Nanobody substitutions at the ClpS interface

The nanobody covered a loop and neighbouring helical surface on ClpS, the ATP-dependent Clp protease adapter protein from Campylobacterota. All structures and binding effects were computed rather than measured, and may be mistaken.

Target sequence: MSNEIEIELNEDLEVEEPKKYNVFLLNDDYSTMDFVIDVLVKVFRKTNSEAETIMLNIHNNGKGLCGVYSFEIASTKVAQVKTMSREKGFPLKAVMEEE

Starting nanobody: QVQLVESGGGLVQAGGSLRLSCAASRRTTRFFAMAWFRQAPGKEREFVAKILSLGGETTYGDSVKGRFTISRDNAEYLVYLQMDSLKPEDTAVYYCAATTYLGNLYSEEGYQYWGQGTQVTVSS

This is the structural model for those sequences.
């Protein structure tokens, strides 16, 4: 019966598995192919081939999945896209949603 | 500067065929899409067809679907429009267009670069 004490201590720590978040880039009228590739390579660490595939998804479906991350990392990626877009003068946006 | 030059227009009888060509100057800028638009007298410029530079995906306007084929050779800056089963209503000036933008590719506003146009006349 001693094993029950260890289980209760773990439940008291209130540990839950971290939720994961999808990060998408959204299509718009004025973002260019070169800028979108630059974001995908620099922010999301994609290869050029992977970036081209995601860019086609953005074009065809209105959004493209860029990665799945913890909340903190996903929030950072969304903020990085916002910063790059503002600095370069593009309307490109990222959004995050729970997986 | 990107320049687009169309060729291959002319007079053809209804039911006939023409092939239009569009050459773009080679540049460091890579296009996301190239397209054909057309404008008949007294009408607005209308989308005909587009081809993406990546993967070669093609899209057609409803009025030409099944009759026209857009294609590209291995140099991604040369685009063709094969026009078969031509009708008098296909009479128009045909424009080649290109863009680096990802969105709004069914309207002329989505395209940054334009040719001067080539006349296609289909007689009954």
């Amino acid at each position: 019966m001693s094993n029950e004490i260890e289980i209760e201590l773990n439940e008291d720590l209130e540990v839950e598995e971290p939720k994961k978040y999808n990060v998408f880039l959204l299509n718009d009228d004025y973002s260019t192919m070169d800028f979108v590739i630059d974001v995908l390579v620099k922010v999301f660490r994609k290869t050029n081939s992977e970036a081209e595939t995601i860019m086609l998804n953005i074009h065809n479906n209105g959004k493209g999945l860029c990665g799945v991350y913890s909340f903190e990392i996903a929030s950072t990626k969304v903020a990085q896209v916002k910063t790059m877009s503002r600095e370069k003068g593009f309307p490109l946006k990222a959004v995050m949603e729970e997986e | 500067q990107v320049q687009l030059v169309e060729s291959g227009g002319g007079l053809v009888q209804a039911g006939g065929s023409l092939r239009l060509s569009c050459a773009a100057s080679r540049r460091t800028t890579r296009f996301f899409a190239m397209a054909w638009f057309r404008q008949a007298p007294g009408k607005e410029r209308e989308f005909v067809a587009k081809i993406l530079s990546l993967g070669g995906e093609t899209t057609y306007g409803d009025s030409v679907k099944g009759r026209f084929t857009i294609s590209r050779d291995n140099a991604e800056y040369l685009v063709y429009l094969q026009m078969d089963s031509l009708k008098p209503e296909d009479t128009a000036v045909y424009y080649c267009a290109a863009t680096t933008y990802l969105g709004n590719l069914y309207s002329e506003e989505g395209y940054q670069y334009w040719g001067q146009g080539t006349q296609v006349t289909v007689s009954s």

Numbering runs sequentially along each chain, not by an antibody scheme. The target's loop spanned Asn27 to Thr32, and its helices presented Met33, Val36, Glu52, Met55, Leu56, Ile58, His59 and Asn60. Each mutant was compared with the parent sequence, meaning the best design up to that point.

Mutant 1. Leu52Gln replaced a CDR2 leucine that lay against target His59. In this variant, predicted recognition of the target was poorer than in the parent sequence. The glutamine hydrogen-bonded to His59, but hydrogen bonds from binder Glu57 to target Asn60 and binder Gly103 to target Asp28 disappeared. One new polar contact apparently did not repay these losses.

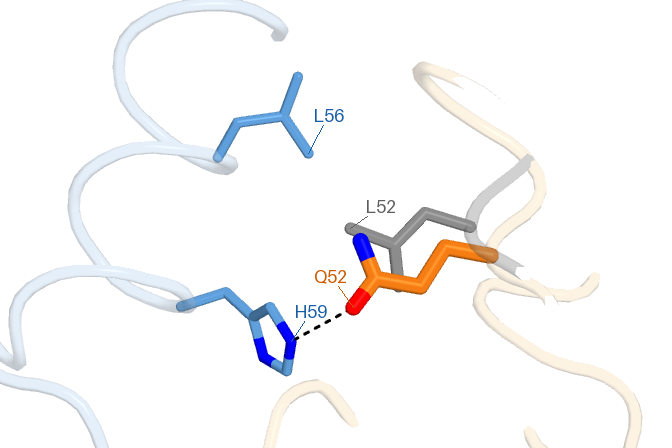
Leu52Gln beside target Leu56 and His59, with the old side chain gray, the new one orange and target residues blue. In every panel, a dashed line is a polar contact in that particular model; the text goes by what most predictions agree on, which may be fewer bonds.

Mutant 2. Tyr101Lys removed a CDR3 ring that rested on target Tyr30 and Thr32. Modeling suggested that the binder lost affinity. Lysine kept only the Tyr30 contact, and binder Leu102 shifted from target Met33 and Ile58 toward the loop. A slim, flexible chain may have supported this region less well than a broad, flat group.

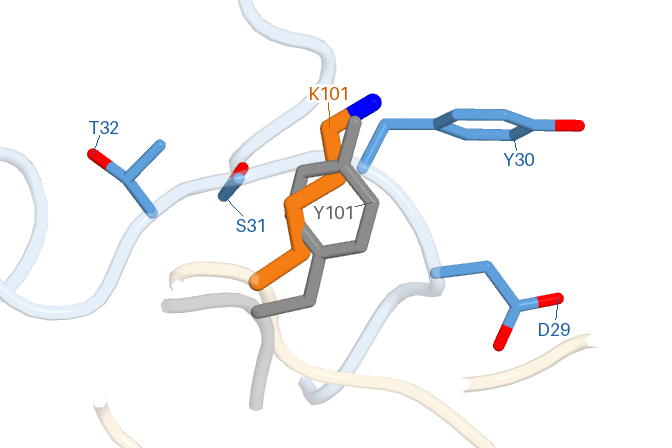
Tyr101Lys with target Asp29, Tyr30, Ser31 and Thr32.

Mutant 3. Tyr101Asn exchanged the same ring, on target Tyr30 and Thr32, for a small amide. Incorporating it was predicted to reduce affinity sharply. Asparagine still touched Tyr30, while binder Phe32 lost target Leu56. The short side chain probably covered the loop poorly, though the contacts did not explain so large a drop.

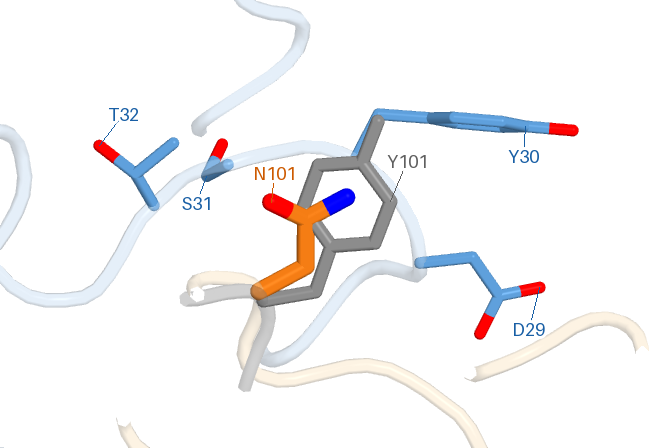
Tyr101Asn with target Asp29, Tyr30, Ser31 and Thr32.

Mutant 4. Leu54Val shortened a CDR2 side chain that packed against target Glu52, Met55 and Leu56. The substitution strengthened the modelled interaction and was carried forward. Valine kept all three partners, so the contacts offered no explanation. A compact, less mobile hydrophobic group may have settled onto the helix more easily.

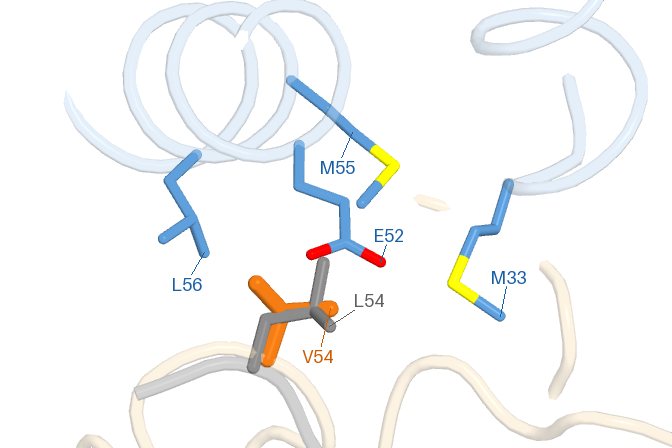
Leu54Val with target Met33, Glu52, Met55 and Leu56.

Mutant 5. Tyr101Gly deleted the side chain that met target Tyr30 and Thr32. Compared with the parent sequence, it produced looser predicted binding. Glycine only grazed target Ser31 and Thr32. Binder Leu102 gained a backbone hydrogen bond to target Asn27, but binder Lys50 and Glu57 lost their bonds to target His59 and Asn60. Leaving Tyr30 uncovered and making CDR3 more flexible may both have contributed.

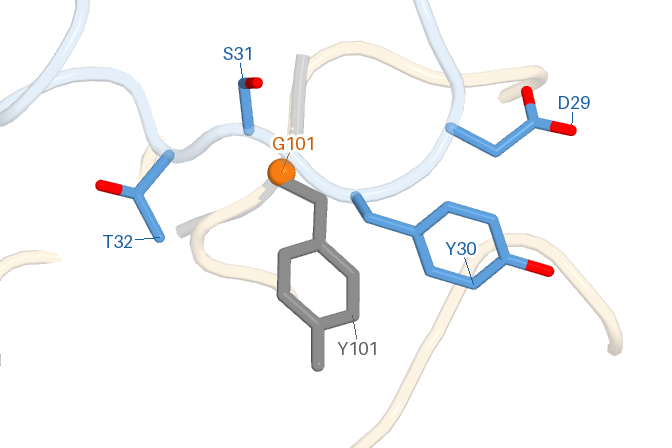
Tyr101Gly with target Asp29, Tyr30, Ser31 and Thr32.

Mutant 6. Phe31Trp enlarged a CDR1 ring that only brushed target Met33. In this variant, predicted recognition was about equal to that of the parent sequence, which was kept. Tryptophan made the same glancing contact, suggesting that the added bulk found nothing to fill.

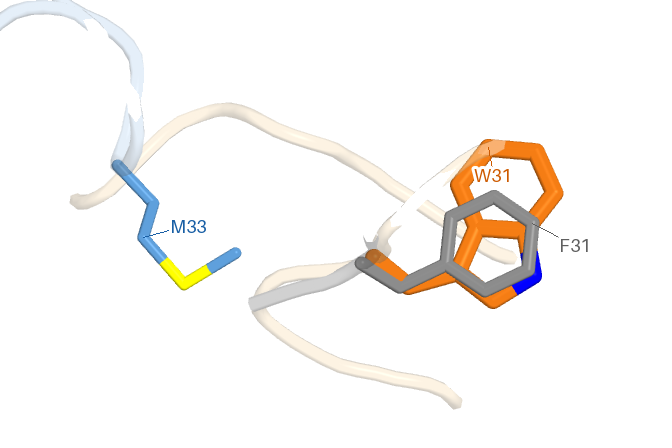
Phe31Trp near target Met33.

Mutant 7. Arg30Leu replaced a CDR1 arginine that lay on target Met33 and formed a salt bridge with target Glu52. Modeling suggested that the binder roughly retained its affinity, and the parent sequence stayed. Leucine lost the bridge and scarcely reached Met33. Exposed ion pairs compete with water, which may explain why this one seemed dispensable.

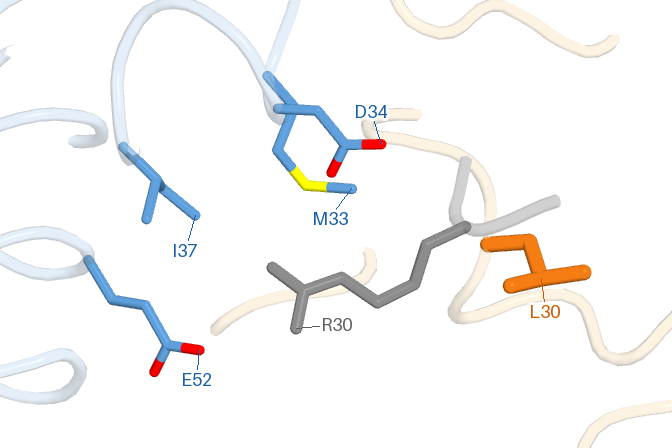
Arg30Leu with target Met33, Asp34, Ile37 and Glu52.

Mutant 8. Gly103Leu added a side chain where the CDR3 backbone hydrogen-bonded to the backbone of target Asp28. Incorporating it was expected to reduce affinity greatly. The complex could not be modelled reliably, so the new contacts were unknown. Glycine may have been needed for a close approach, or for backbone angles that leucine adopts poorly.

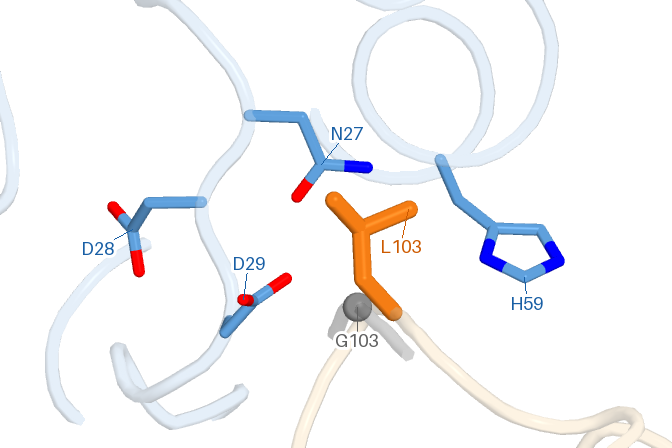
Gly103Leu with target Asn27, Asp28, Asp29 and His59.

Mutant 9. Glu57Asp shortened the CDR2 acid that hydrogen-bonded to target Asn60. The change left the predicted interaction essentially alone and was not kept. Aspartate had the same charge but hardly reached Asn60, implying that this bond contributed little by itself.

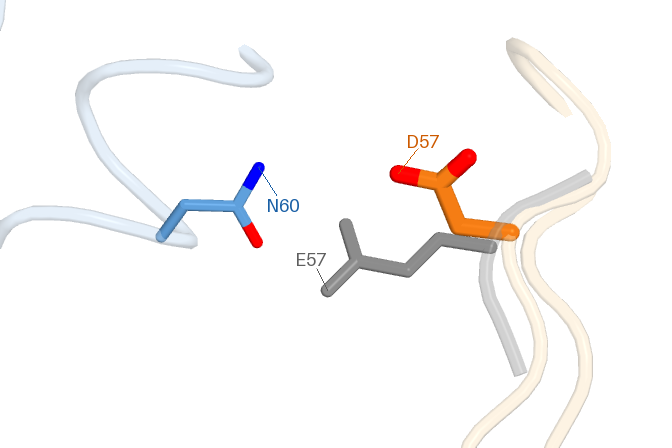
Glu57Asp near target Asn60.

Mutant 10. Phe32Leu replaced the CDR1 ring that sat among target Met33, Met55, Leu56 and His59. Relative to the parent sequence, it produced far looser predicted binding. No trustworthy binding arrangement emerged. Leucine, although hydrophobic, probably lacked the breadth to span those four residues.

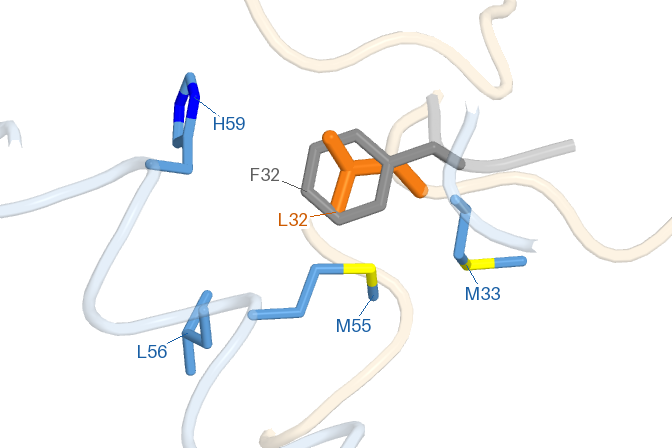
Phe32Leu with target Met33, Met55, Leu56 and His59.

Mutant 11. Phe31Tyr added a hydroxyl to the binder ring that skimmed target Met33. Predicted recognition in this variant was about level with the parent sequence, which remained in place. Tyrosine also made only marginal contact, consistent with a peripheral position that accepted different aromatics.

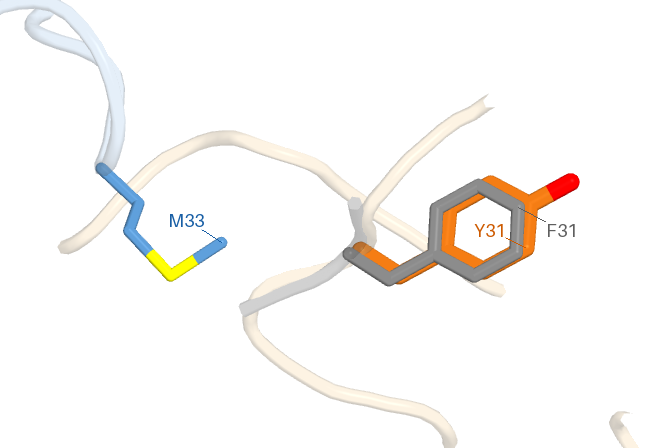
Phe31Tyr near target Met33.

Mutant 12. Arg30Ala cut back the binder arginine that touched target Met33 and paired with target Glu52. Modeling suggested that affinity was largely retained, and the substitution was not adopted. Alanine merely grazed target Met33 and Asp34. Together with the leucine mutant, this implied that neither charge nor length mattered much here.

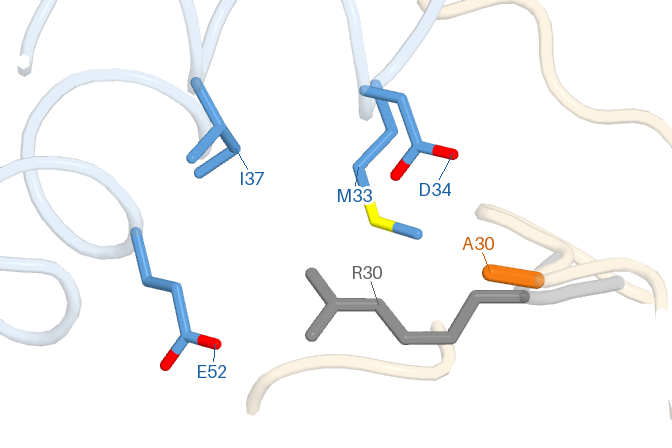
Arg30Ala with target Met33, Asp34, Ile37 and Glu52.

Mutant 13. Tyr101Arg put a long, basic side chain in place of the ring on target Tyr30 and Thr32. Incorporating it was predicted to boost affinity, and it joined Val54 in the parent sequence. Arginine packed on Tyr30 alone, while binder Leu102 left target Thr32 and gained a backbone hydrogen bond to target Asn27. Charge alone seemed an unlikely cause, given the lysine result, as did the new bond, which the glycine mutant also made. Arginine's flat guanidinium group may have suited the Tyr30 ring and the acidic loop especially well.

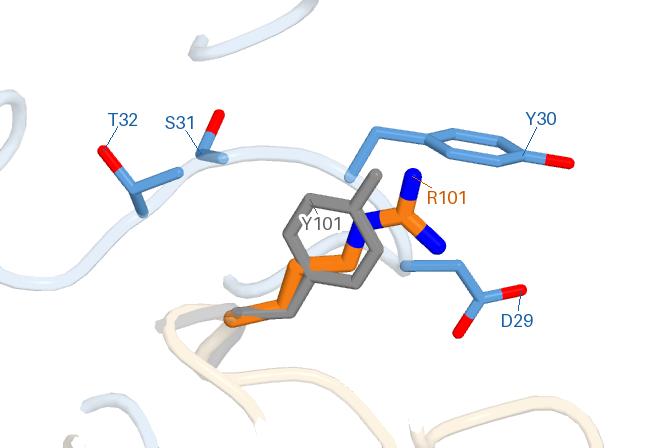
Tyr101Arg with target Asp29, Tyr30, Ser31 and Thr32.

Mutant 14. Ser53Val replaced a small polar CDR2 residue at the fringe of target Met33. The modelled interaction was left much as it was, and the parent sequence stood. Valine made no consistent contact with the target, so its added hydrophobic surface presumably went unused.

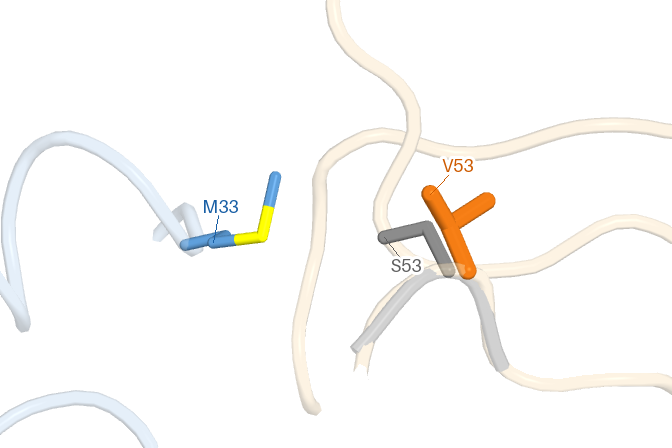
Ser53Val near target Met33.

Mutant 15. Leu102Ile moved the branch point of a CDR3 side chain nestled against target Met33, Val36, Met55 and Ile58, at a position that made backbone hydrogen bonds with target Asn27, Ser31 and His59. Compared with the parent sequence, it produced tighter predicted binding and was carried forward. Isoleucine kept all four hydrophobic partners and the Ser31 and His59 bonds. The Asn27 bond went, as did the packing of binder Leu52 on His59. With no contact gained, a better shape fit or a stiffer backbone was only a possible explanation.

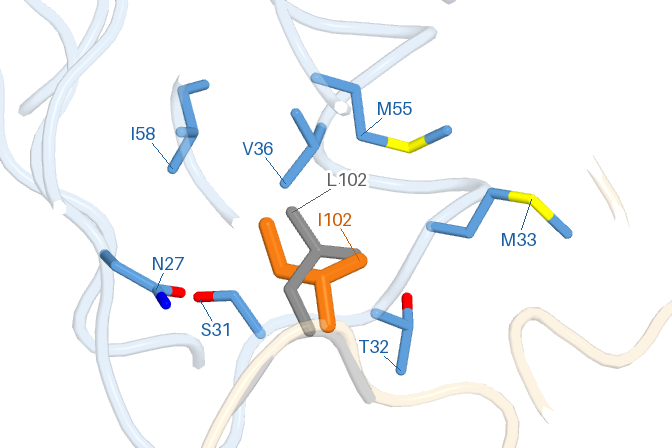
Leu102Ile with target Asn27, Ser31, Thr32, Met33, Val36, Met55 and Ile58.

Mutant 16. Phe32Tyr added a hydroxyl to the binder ring bridging target Met33, Met55, Leu56 and His59. In this variant, predicted recognition was poorer than in the parent sequence. Tyrosine held only the two methionines. Binder Val54 lost Met55, and binder Ile102 slid from both methionines toward the target loop. The hydroxyl probably found too little room in this largely nonpolar site and displaced the neighbouring side chains.

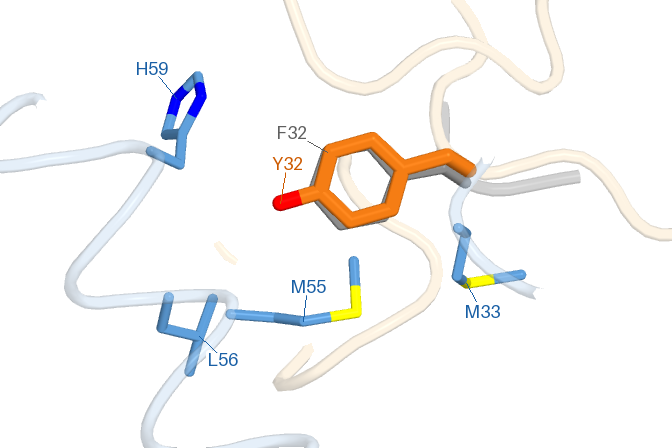
Phe32Tyr with target Met33, Met55, Leu56 and His59.

Mutant 17. Phe32Leu was tried again, now alongside Arg101 and Ile102, removing the ring that contacted target Met33, Met55, Leu56 and His59. Modeling suggested that the binder lost a great deal of affinity. Leucine reached only the methionines, and binder Ile102 lost target Ile58. New CDR3 contacts with target Asn27, Asp28 and Ser31 apparently could not make up for the underfilled site.

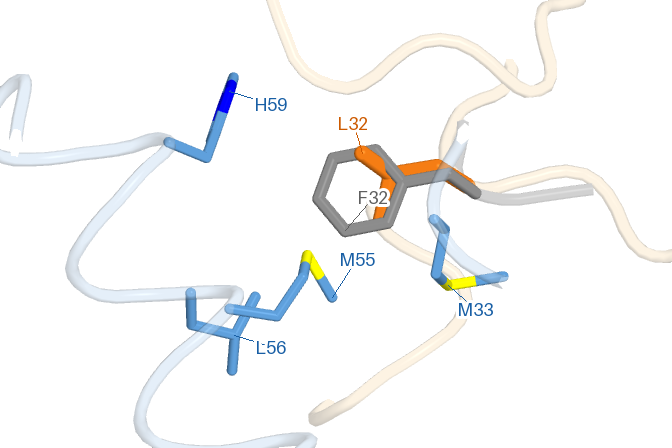
Phe32Leu with target Met33, Met55, Leu56 and His59.

The best design was Leu54Val + Tyr101Arg + Leu102Ile. It was predicted to bind far better than the starting nanobody, and its interface was modelled with confidence.

Final nanobody: QVQLVESGGGLVQAGGSLRLSCAASRRTTRFFAMAWFRQAPGKEREFVAKILSVGGETTYGDSVKGRFTISRDNAEYLVYLQMDSLKPEDTAVYYCAATTRIGNLYSEEGYQYWGQGTQVTVSS

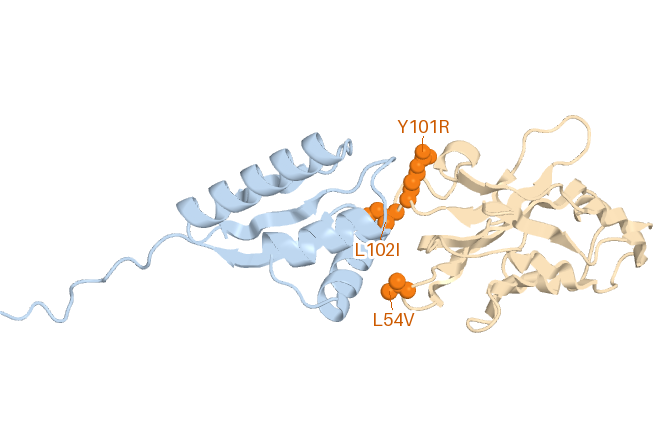
The final complex, with the target pale blue, the binder pale orange and side chains that differ from the start as orange spheres.

Overall, the predictions favored close hydrophobic packing around target Met33 and Met55. That meant phenylalanine at binder position 32, reaching target Leu56 and His59 as well, a compact valine at 54, and isoleucine at 102, reaching target Val36 and Ile58. Along the target loop, they favored arginine at binder position 101 against Tyr30 and glycine at 103, with binder residues 100 and 102 pairing backbone to backbone with target Met33 and Ser31.

The predictions argued against leucine or tyrosine at binder position 32, glutamine at 52, lysine, asparagine or glycine at 101, and a bulky leucine at 103. Binder positions 30, 31, 53 and 57 tolerated the substitutions tried without benefiting from them, suggesting that fit at the centre mattered more than salt bridges or hydrogen bonds at the rim.